Editing an antibody against PilH

The starting design is an antibody Fv that sits across helices, strands and a loop of the bacterial twitching motility response regulator PilH. The structures and binding effects described here are inferred by computation, and none has been measured.

Target sequence: MAAIHTVLIADDSDTQLLHLKSILEAAGYQTITANSGNEAISLSQTLSPDAIMLDIVMEDGDGYKACRTIKKNPETINTPIIMVSSKSNPVDKQWARQLGATDYIVKPYENSEVLEKLQAI

Starting design: VH: QVQLVQSGAEVKKPGSSVKVSCKASGGTSSLYEISWVRQAPGQGLEYLGEVIPIYDVTNYNKKFKGRVTITADKSTSTAYMELSSLRSEDTAVYYCARHGISDSGKIIPFAYWGQGTMVTVSS VL: DVVMTQSPLSLPVTLGQPASISCRSSQSRLASQLPLGLNWFQQRPGQSPRRLIYKASNRASGVPDRFSGSGSGTDFTLKISRVEAEDVGVYYCMQLLRLPFTFGQGTKLEIK

Numbering is sequential along each chain, and residues without a heavy-chain or light-chain label belong to the target. In the middle of the site, heavy-chain His99 and light-chain Leu96 and Phe101 gather around the target's Thr46. To one side, light-chain Arg98 forms a salt bridge with Glu39, and light-chain Ser32 hydrogen-bonds to Lys21 and Glu25. To the other, heavy-chain Tyr55 rests on Thr69 and Lys72. Each variant is compared with the parent, the best design so far.

What happens when heavy-chain H99N is combined with light-chain L96I? Predicted affinity falls, and the parent stays. The histidine lay against Thr46, whereas the smaller asparagine only grazes Gln45. The isoleucine keeps leucine's contact with Thr46 and adds Leu47, while heavy-chain Glu33 gains a hydrogen bond to Thr46. Losing the ring may outweigh these gains, though this variant cannot separate the edits.

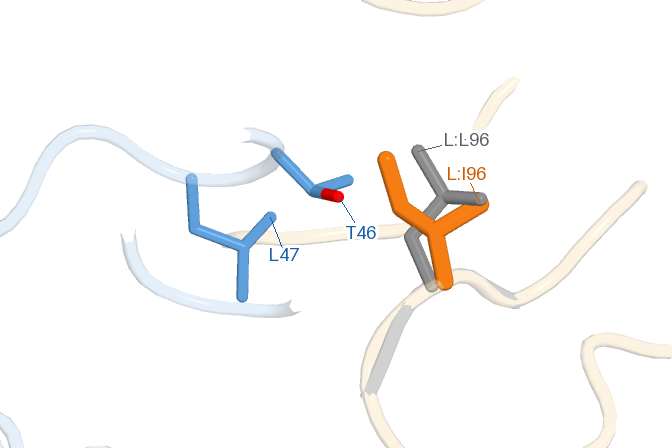
Light-chain L96I beside Thr46 and Leu47, with the old side chain gray, the new one orange and target residues blue. These views use one predicted model apiece and draw its polar contacts as dashes; the text follows the consensus of the predictions, so the two can differ.

How does heavy-chain N59G fare with light-chain R98S? The pair comes out far behind in the prediction and is dropped. The asparagine only brushed Asn38 and Ser42, but the arginine paired with Glu39 and hydrogen-bonded to the side chain and backbone of Thr33. Serine lacks that reach and charge, and glycine may loosen its loop. Either could contribute, but the variant cannot be placed reliably on the target, so its contacts are unknown.

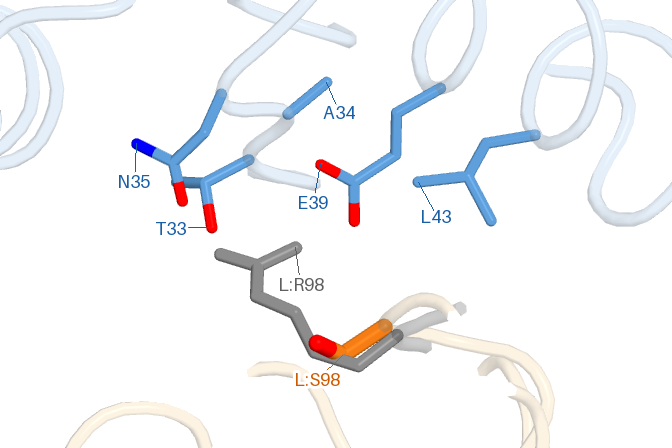
Light-chain R98S with target Thr33, Asn35, Glu39 and Leu43.

What does light-chain L97V do? It is expected to help, and it joins the parent. Leucine and valine alike make only glancing contact with Thr33, Glu39, Leu43 and Leu47, and light-chain Gln33 loses its hydrogen bond to the Thr33 backbone. The contacts do not explain the gain.

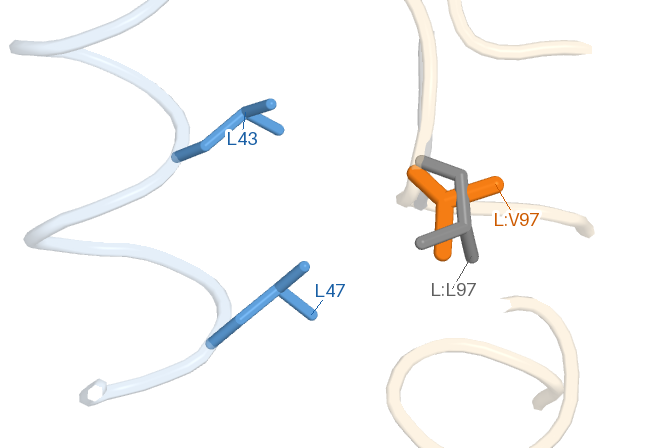
Light-chain L97V near target Leu43 and Leu47.

What follows from heavy-chain S30D together with light-chain Q33L? Predicted binding is greatly reduced, so neither is kept. The heavy-chain position has no lasting contact before or after. The glutamine touched Ile32 and hydrogen-bonded to Thr33; leucine lies against Thr31 and Ile32 but cannot supply that bond. Neighbouring light-chain Ser32 also loses its bonds to Lys21 and Glu25. Disruption of this polar patch is a plausible cause, even though heavy-chain Thr58 and Asn59 gain bonds to the target's Asn38.

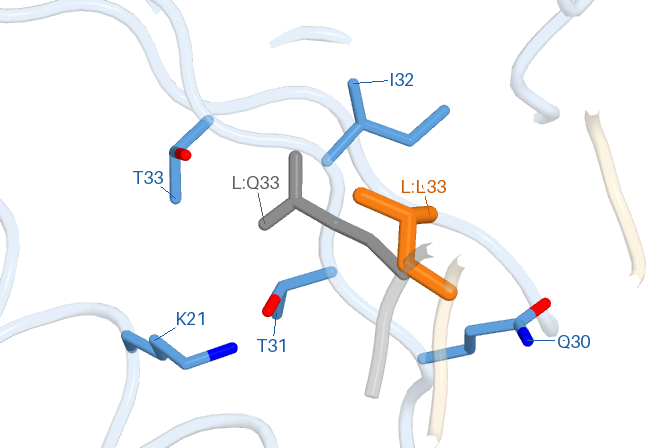
Light-chain Q33L with target Lys21, Thr31, Ile32 and Thr33.

How do heavy-chain S29F and L31N compare with the parent? Predicted affinity rises, and both are carried forward. Where the leucine had no steady contact, heavy-chain Asn31 nestles against Pro74 and Glu75 and bonds through its backbone to Gln45 and Asn73. Heavy-chain Tyr32 gains a hydrogen bond to Glu75, and heavy-chain Glu33 gains bonds to Gln45 and Thr46. Heavy-chain position 29 makes no steady contact in either form. The loop seems to settle into a better position, through either edit or both.

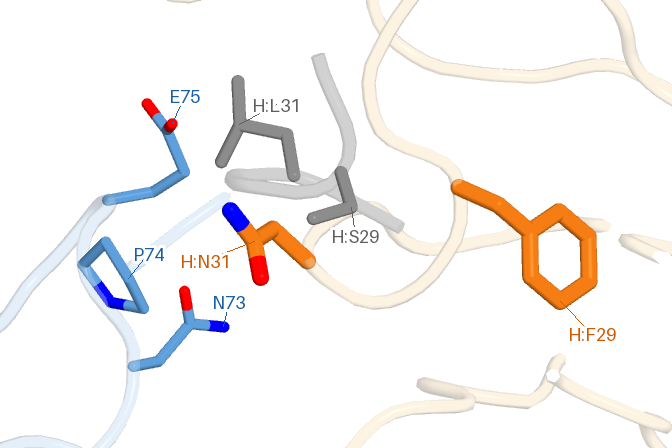
Heavy-chain L31N and S29F with target Asn73, Pro74 and Glu75.

What about light-chain L96I alone? Predicted binding is essentially unchanged, and leucine stays. Isoleucine again holds Thr46 and adds Leu47. Light-chain Val97 also reaches Leu47, while light-chain Phe101 leaves Thr46. These equally sized hydrophobic residues appear interchangeable, which points to heavy-chain H99N as the earlier liability, although the parent has since changed.

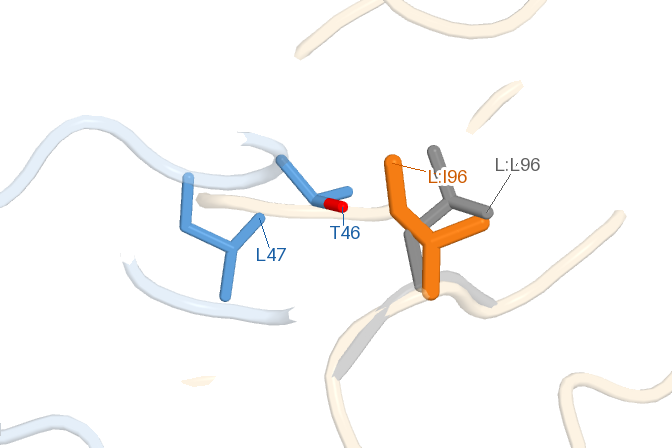
Light-chain L96I with target Thr46 and Leu47.

What is the effect of light-chain F101Y? It comes out level in the prediction and is not adopted. Phenylalanine pressed against Leu43 and Thr46; tyrosine keeps Leu43 and hydrogen-bonds to Ser42 and Thr46. The new bonds may only repay the cost of taking the hydroxyl out of water.

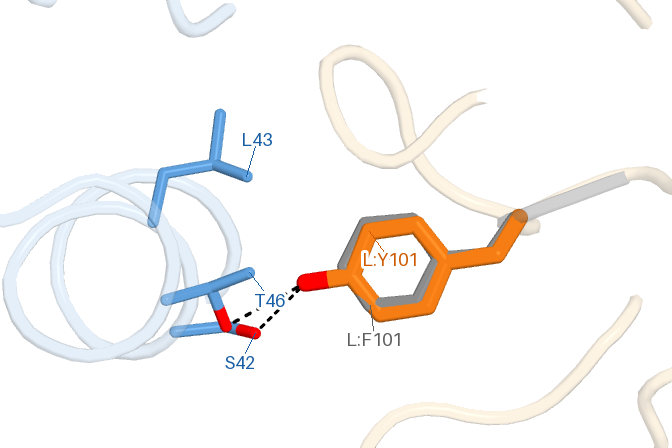
Light-chain F101Y with target Ser42, Leu43 and Thr46.

Where does light-chain L99Q land? Predicted affinity holds about steady, and the parent stands. Both residues lie against Glu39 and bond to it through their backbone. Glutamine adds a hydrogen bond to Ser42, and the heavy chain gains contacts with Gln45 and Asn38, without evident benefit. The shared hold on Glu39 may be what matters.

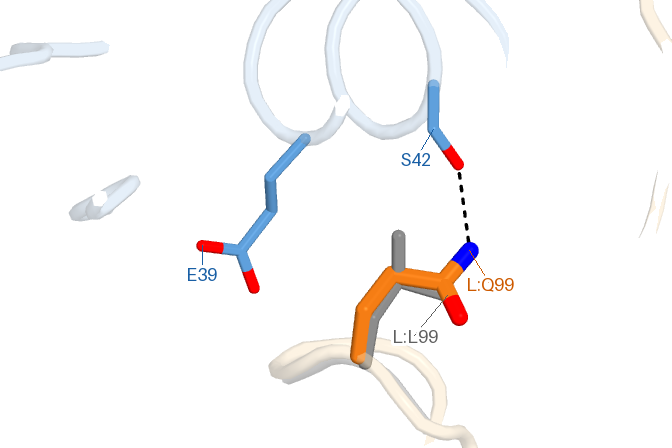
Light-chain L99Q beside target Glu39 and Ser42.

What happens with heavy-chain N59L plus light-chain Q33D? The pair is predicted to destabilize the complex severely and is discarded. Leucine still touches Asn38 but loses the hydrogen bond that asparagine makes to its backbone in this parent. Aspartate gives up glutamine's contact with Ile32, yet bonds to Thr33 and forms a salt bridge with Lys21. Elsewhere, heavy-chain Tyr32 loses its bond to Glu75, and heavy-chain Glu33 its bond to Gln45. The heavy-chain losses may outweigh the new charge pair, but neither edit can be blamed alone.

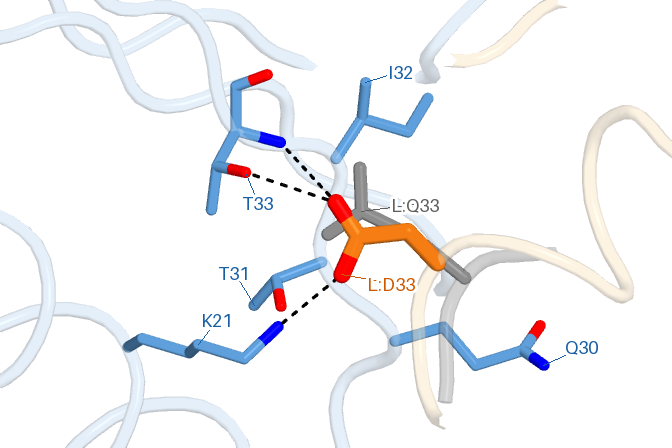
Light-chain Q33D with target Lys21, Ile32 and Thr33.

How does light-chain S32T fare? Predicted binding is about the same, so serine remains. Threonine reproduces its hydrogen bonds to Lys21 and Glu25 and its backbone bond to Gln30. The hydroxyl seems to be the useful part, with room for an extra methyl group.

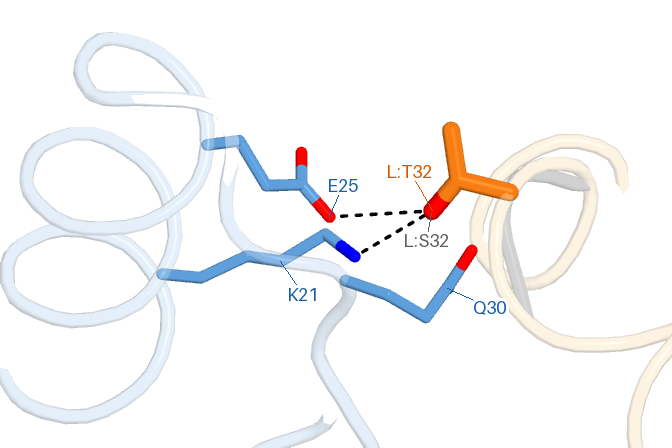
Light-chain S32T with target Lys21, Glu25 and Gln30.

What does light-chain L96S do? It is expected to hurt and is left out. Leucine sat against Thr46, while serine merely skims Leu43, Thr46 and Leu47. Light-chain Val97 gains contact with Leu47, apparently too little to compensate. Since isoleucine is tolerated, the position probably needs hydrophobic bulk.

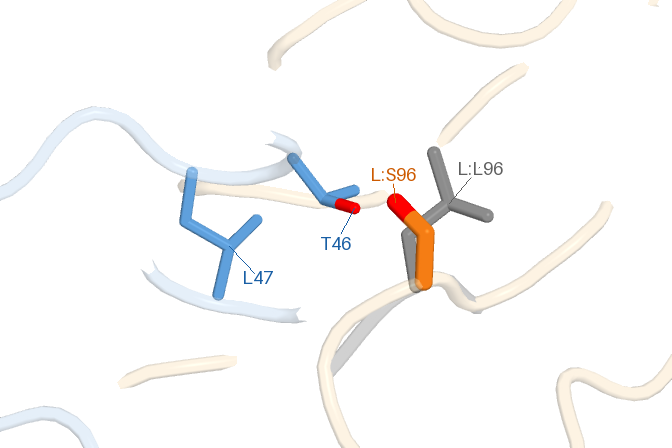
Light-chain L96S near target Thr46 and Leu47.

How does heavy-chain N31H compare? It roughly ties in the prediction, and asparagine stays. Histidine makes the same backbone bonds to Gln45 and Asn73 and the same contacts with Pro74 and Glu75, suggesting that backbone placement matters more than the exact side chain.

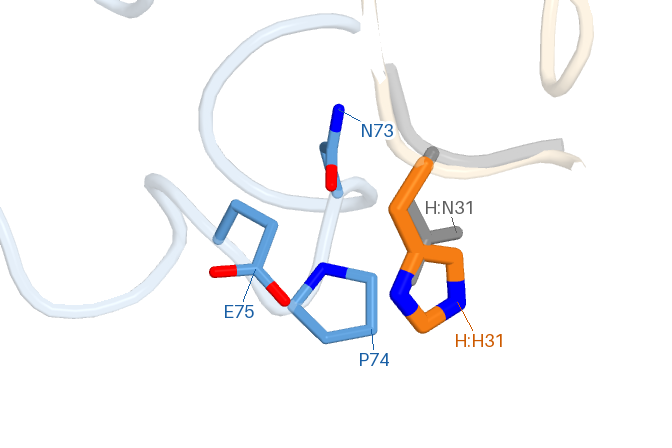
Heavy-chain N31H with target Asn73, Pro74 and Glu75.

And heavy-chain N31T? Predicted affinity hardly moves, leaving the parent in place. Threonine preserves those interactions, leans on Asn73 and adds a hydrogen bond to Glu75, while heavy-chain Pro109 loses contact with Thr46. This too fits a position working mainly through its backbone.

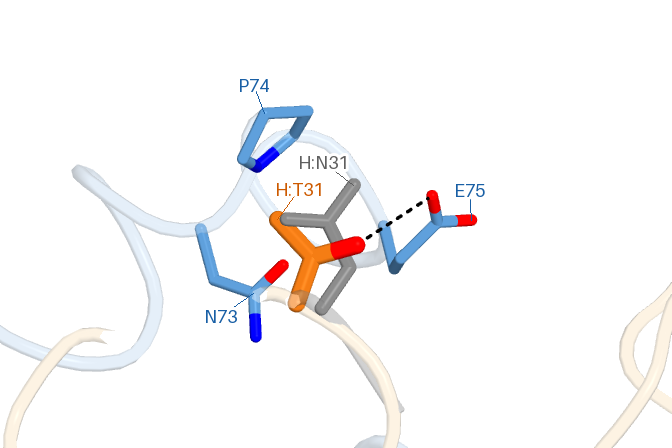
Heavy-chain N31T beside target Asn73, Pro74 and Glu75.

What comes of heavy-chain Y32G? Predicted binding is about unchanged, and tyrosine is retained. It lay against Glu75 and hydrogen-bonded to it, whereas glycine scarcely reaches the target. Other contacts shift both ways: heavy-chain Ile52 gains Ser42 and heavy-chain Tyr55 gains Arg68, while heavy-chain His99 loses Gln45. The rearrangement may compensate, or the ring may contribute less than its contacts suggest.

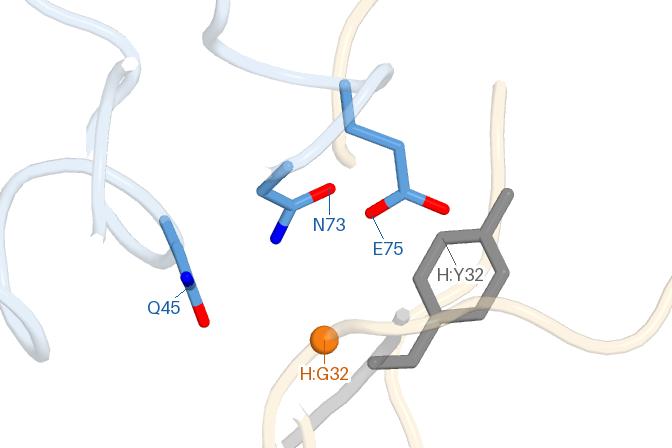
Heavy-chain Y32G with target Gln45, Asn73 and Glu75.

What is the effect of heavy-chain Y55D? It is predicted to stabilize the complex and enters the parent. Tyrosine covered Thr69, Lys72 and Asn73 and bonded to the Lys72 backbone. Aspartate still touches Thr69 and Lys72, now with a hydrogen bond to the former and a salt bridge to the latter. Heavy-chain Ile54 also gains contact with Lys72, and heavy-chain Val57 with Asn38. A compact negative side chain probably suits this lysine better than a large neutral ring.

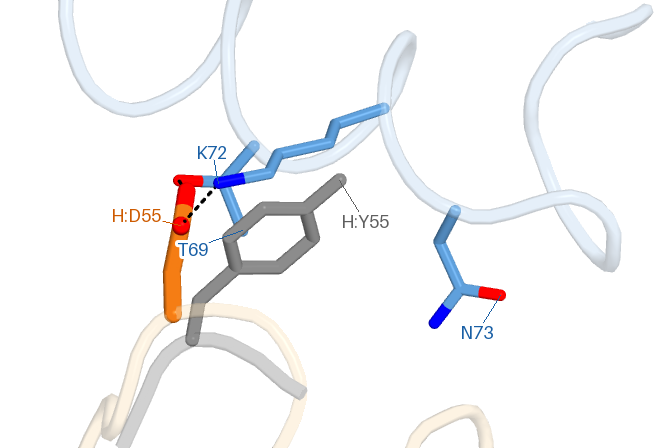
Heavy-chain Y55D with target Thr69, Lys72 and Asn73.

How do heavy-chain I52F and I107N fare together? They come out even in the prediction and are not kept. Phenylalanine extends isoleucine's contact with Ile41 to Ser42 and Gln45. Asparagine stays against Gln45 and bonds to its backbone but gives up Glu75, and heavy-chain Glu33 loses a bond to Ser42. The edits may each be neutral or may cancel.

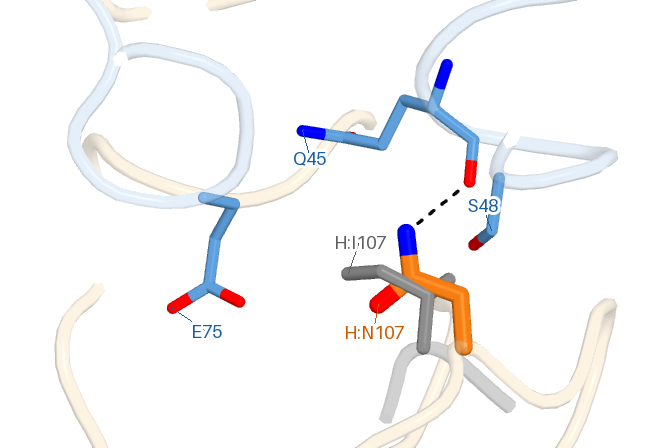
Heavy-chain I107N with target Gln45, Ser48 and Glu75.

The best design overall carries heavy-chain S29F, L31N and Y55D with light-chain L97V. It comes out far ahead of the start in the prediction, with a confidently modelled interface.

Final design: VH: QVQLVQSGAEVKKPGSSVKVSCKASGGTFSNYEISWVRQAPGQGLEYLGEVIPIDDVTNYNKKFKGRVTITADKSTSTAYMELSSLRSEDTAVYYCARHGISDSGKIIPFAYWGQGTMVTVSS VL: DVVMTQSPLSLPVTLGQPASISCRSSQSRLASQLPLGLNWFQQRPGQSPRRLIYKASNRASGVPDRFSGSGSGTDFTLKISRVEAEDVGVYYCMQLVRLPFTFGQGTKLEIK

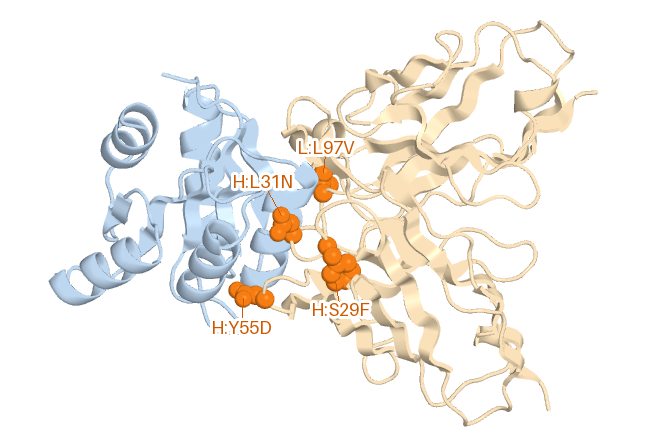
The final complex, with the target pale blue, the binder pale orange and side chains that differ from the start as orange spheres.

Against PilH, the predictions favor enclosing Thr46 with a bulky hydrophobic residue, leucine or isoleucine, at light-chain position 96 and probably histidine at heavy-chain position 99. On one flank, they favor aspartate at heavy-chain position 55 facing Lys72, and a heavy-chain loop whose backbone meets Gln45 and Asn73. With heavy-chain Phe29 present, asparagine, histidine and threonine serve equally at heavy-chain position 31. Valine is preferred to leucine at light-chain position 97, for unclear reasons.

On the other flank, serine or threonine at light-chain position 32 offers a hydroxyl to Lys21 and Glu25. Paired edits suggest keeping light-chain Gln33 for Thr33, light-chain Arg98 for Glu39 and heavy-chain Asn59 for Asn38. The predictions argue against stripping these polar groups or shrinking the side chains around Thr46, and they do not reward every added hydrogen bond.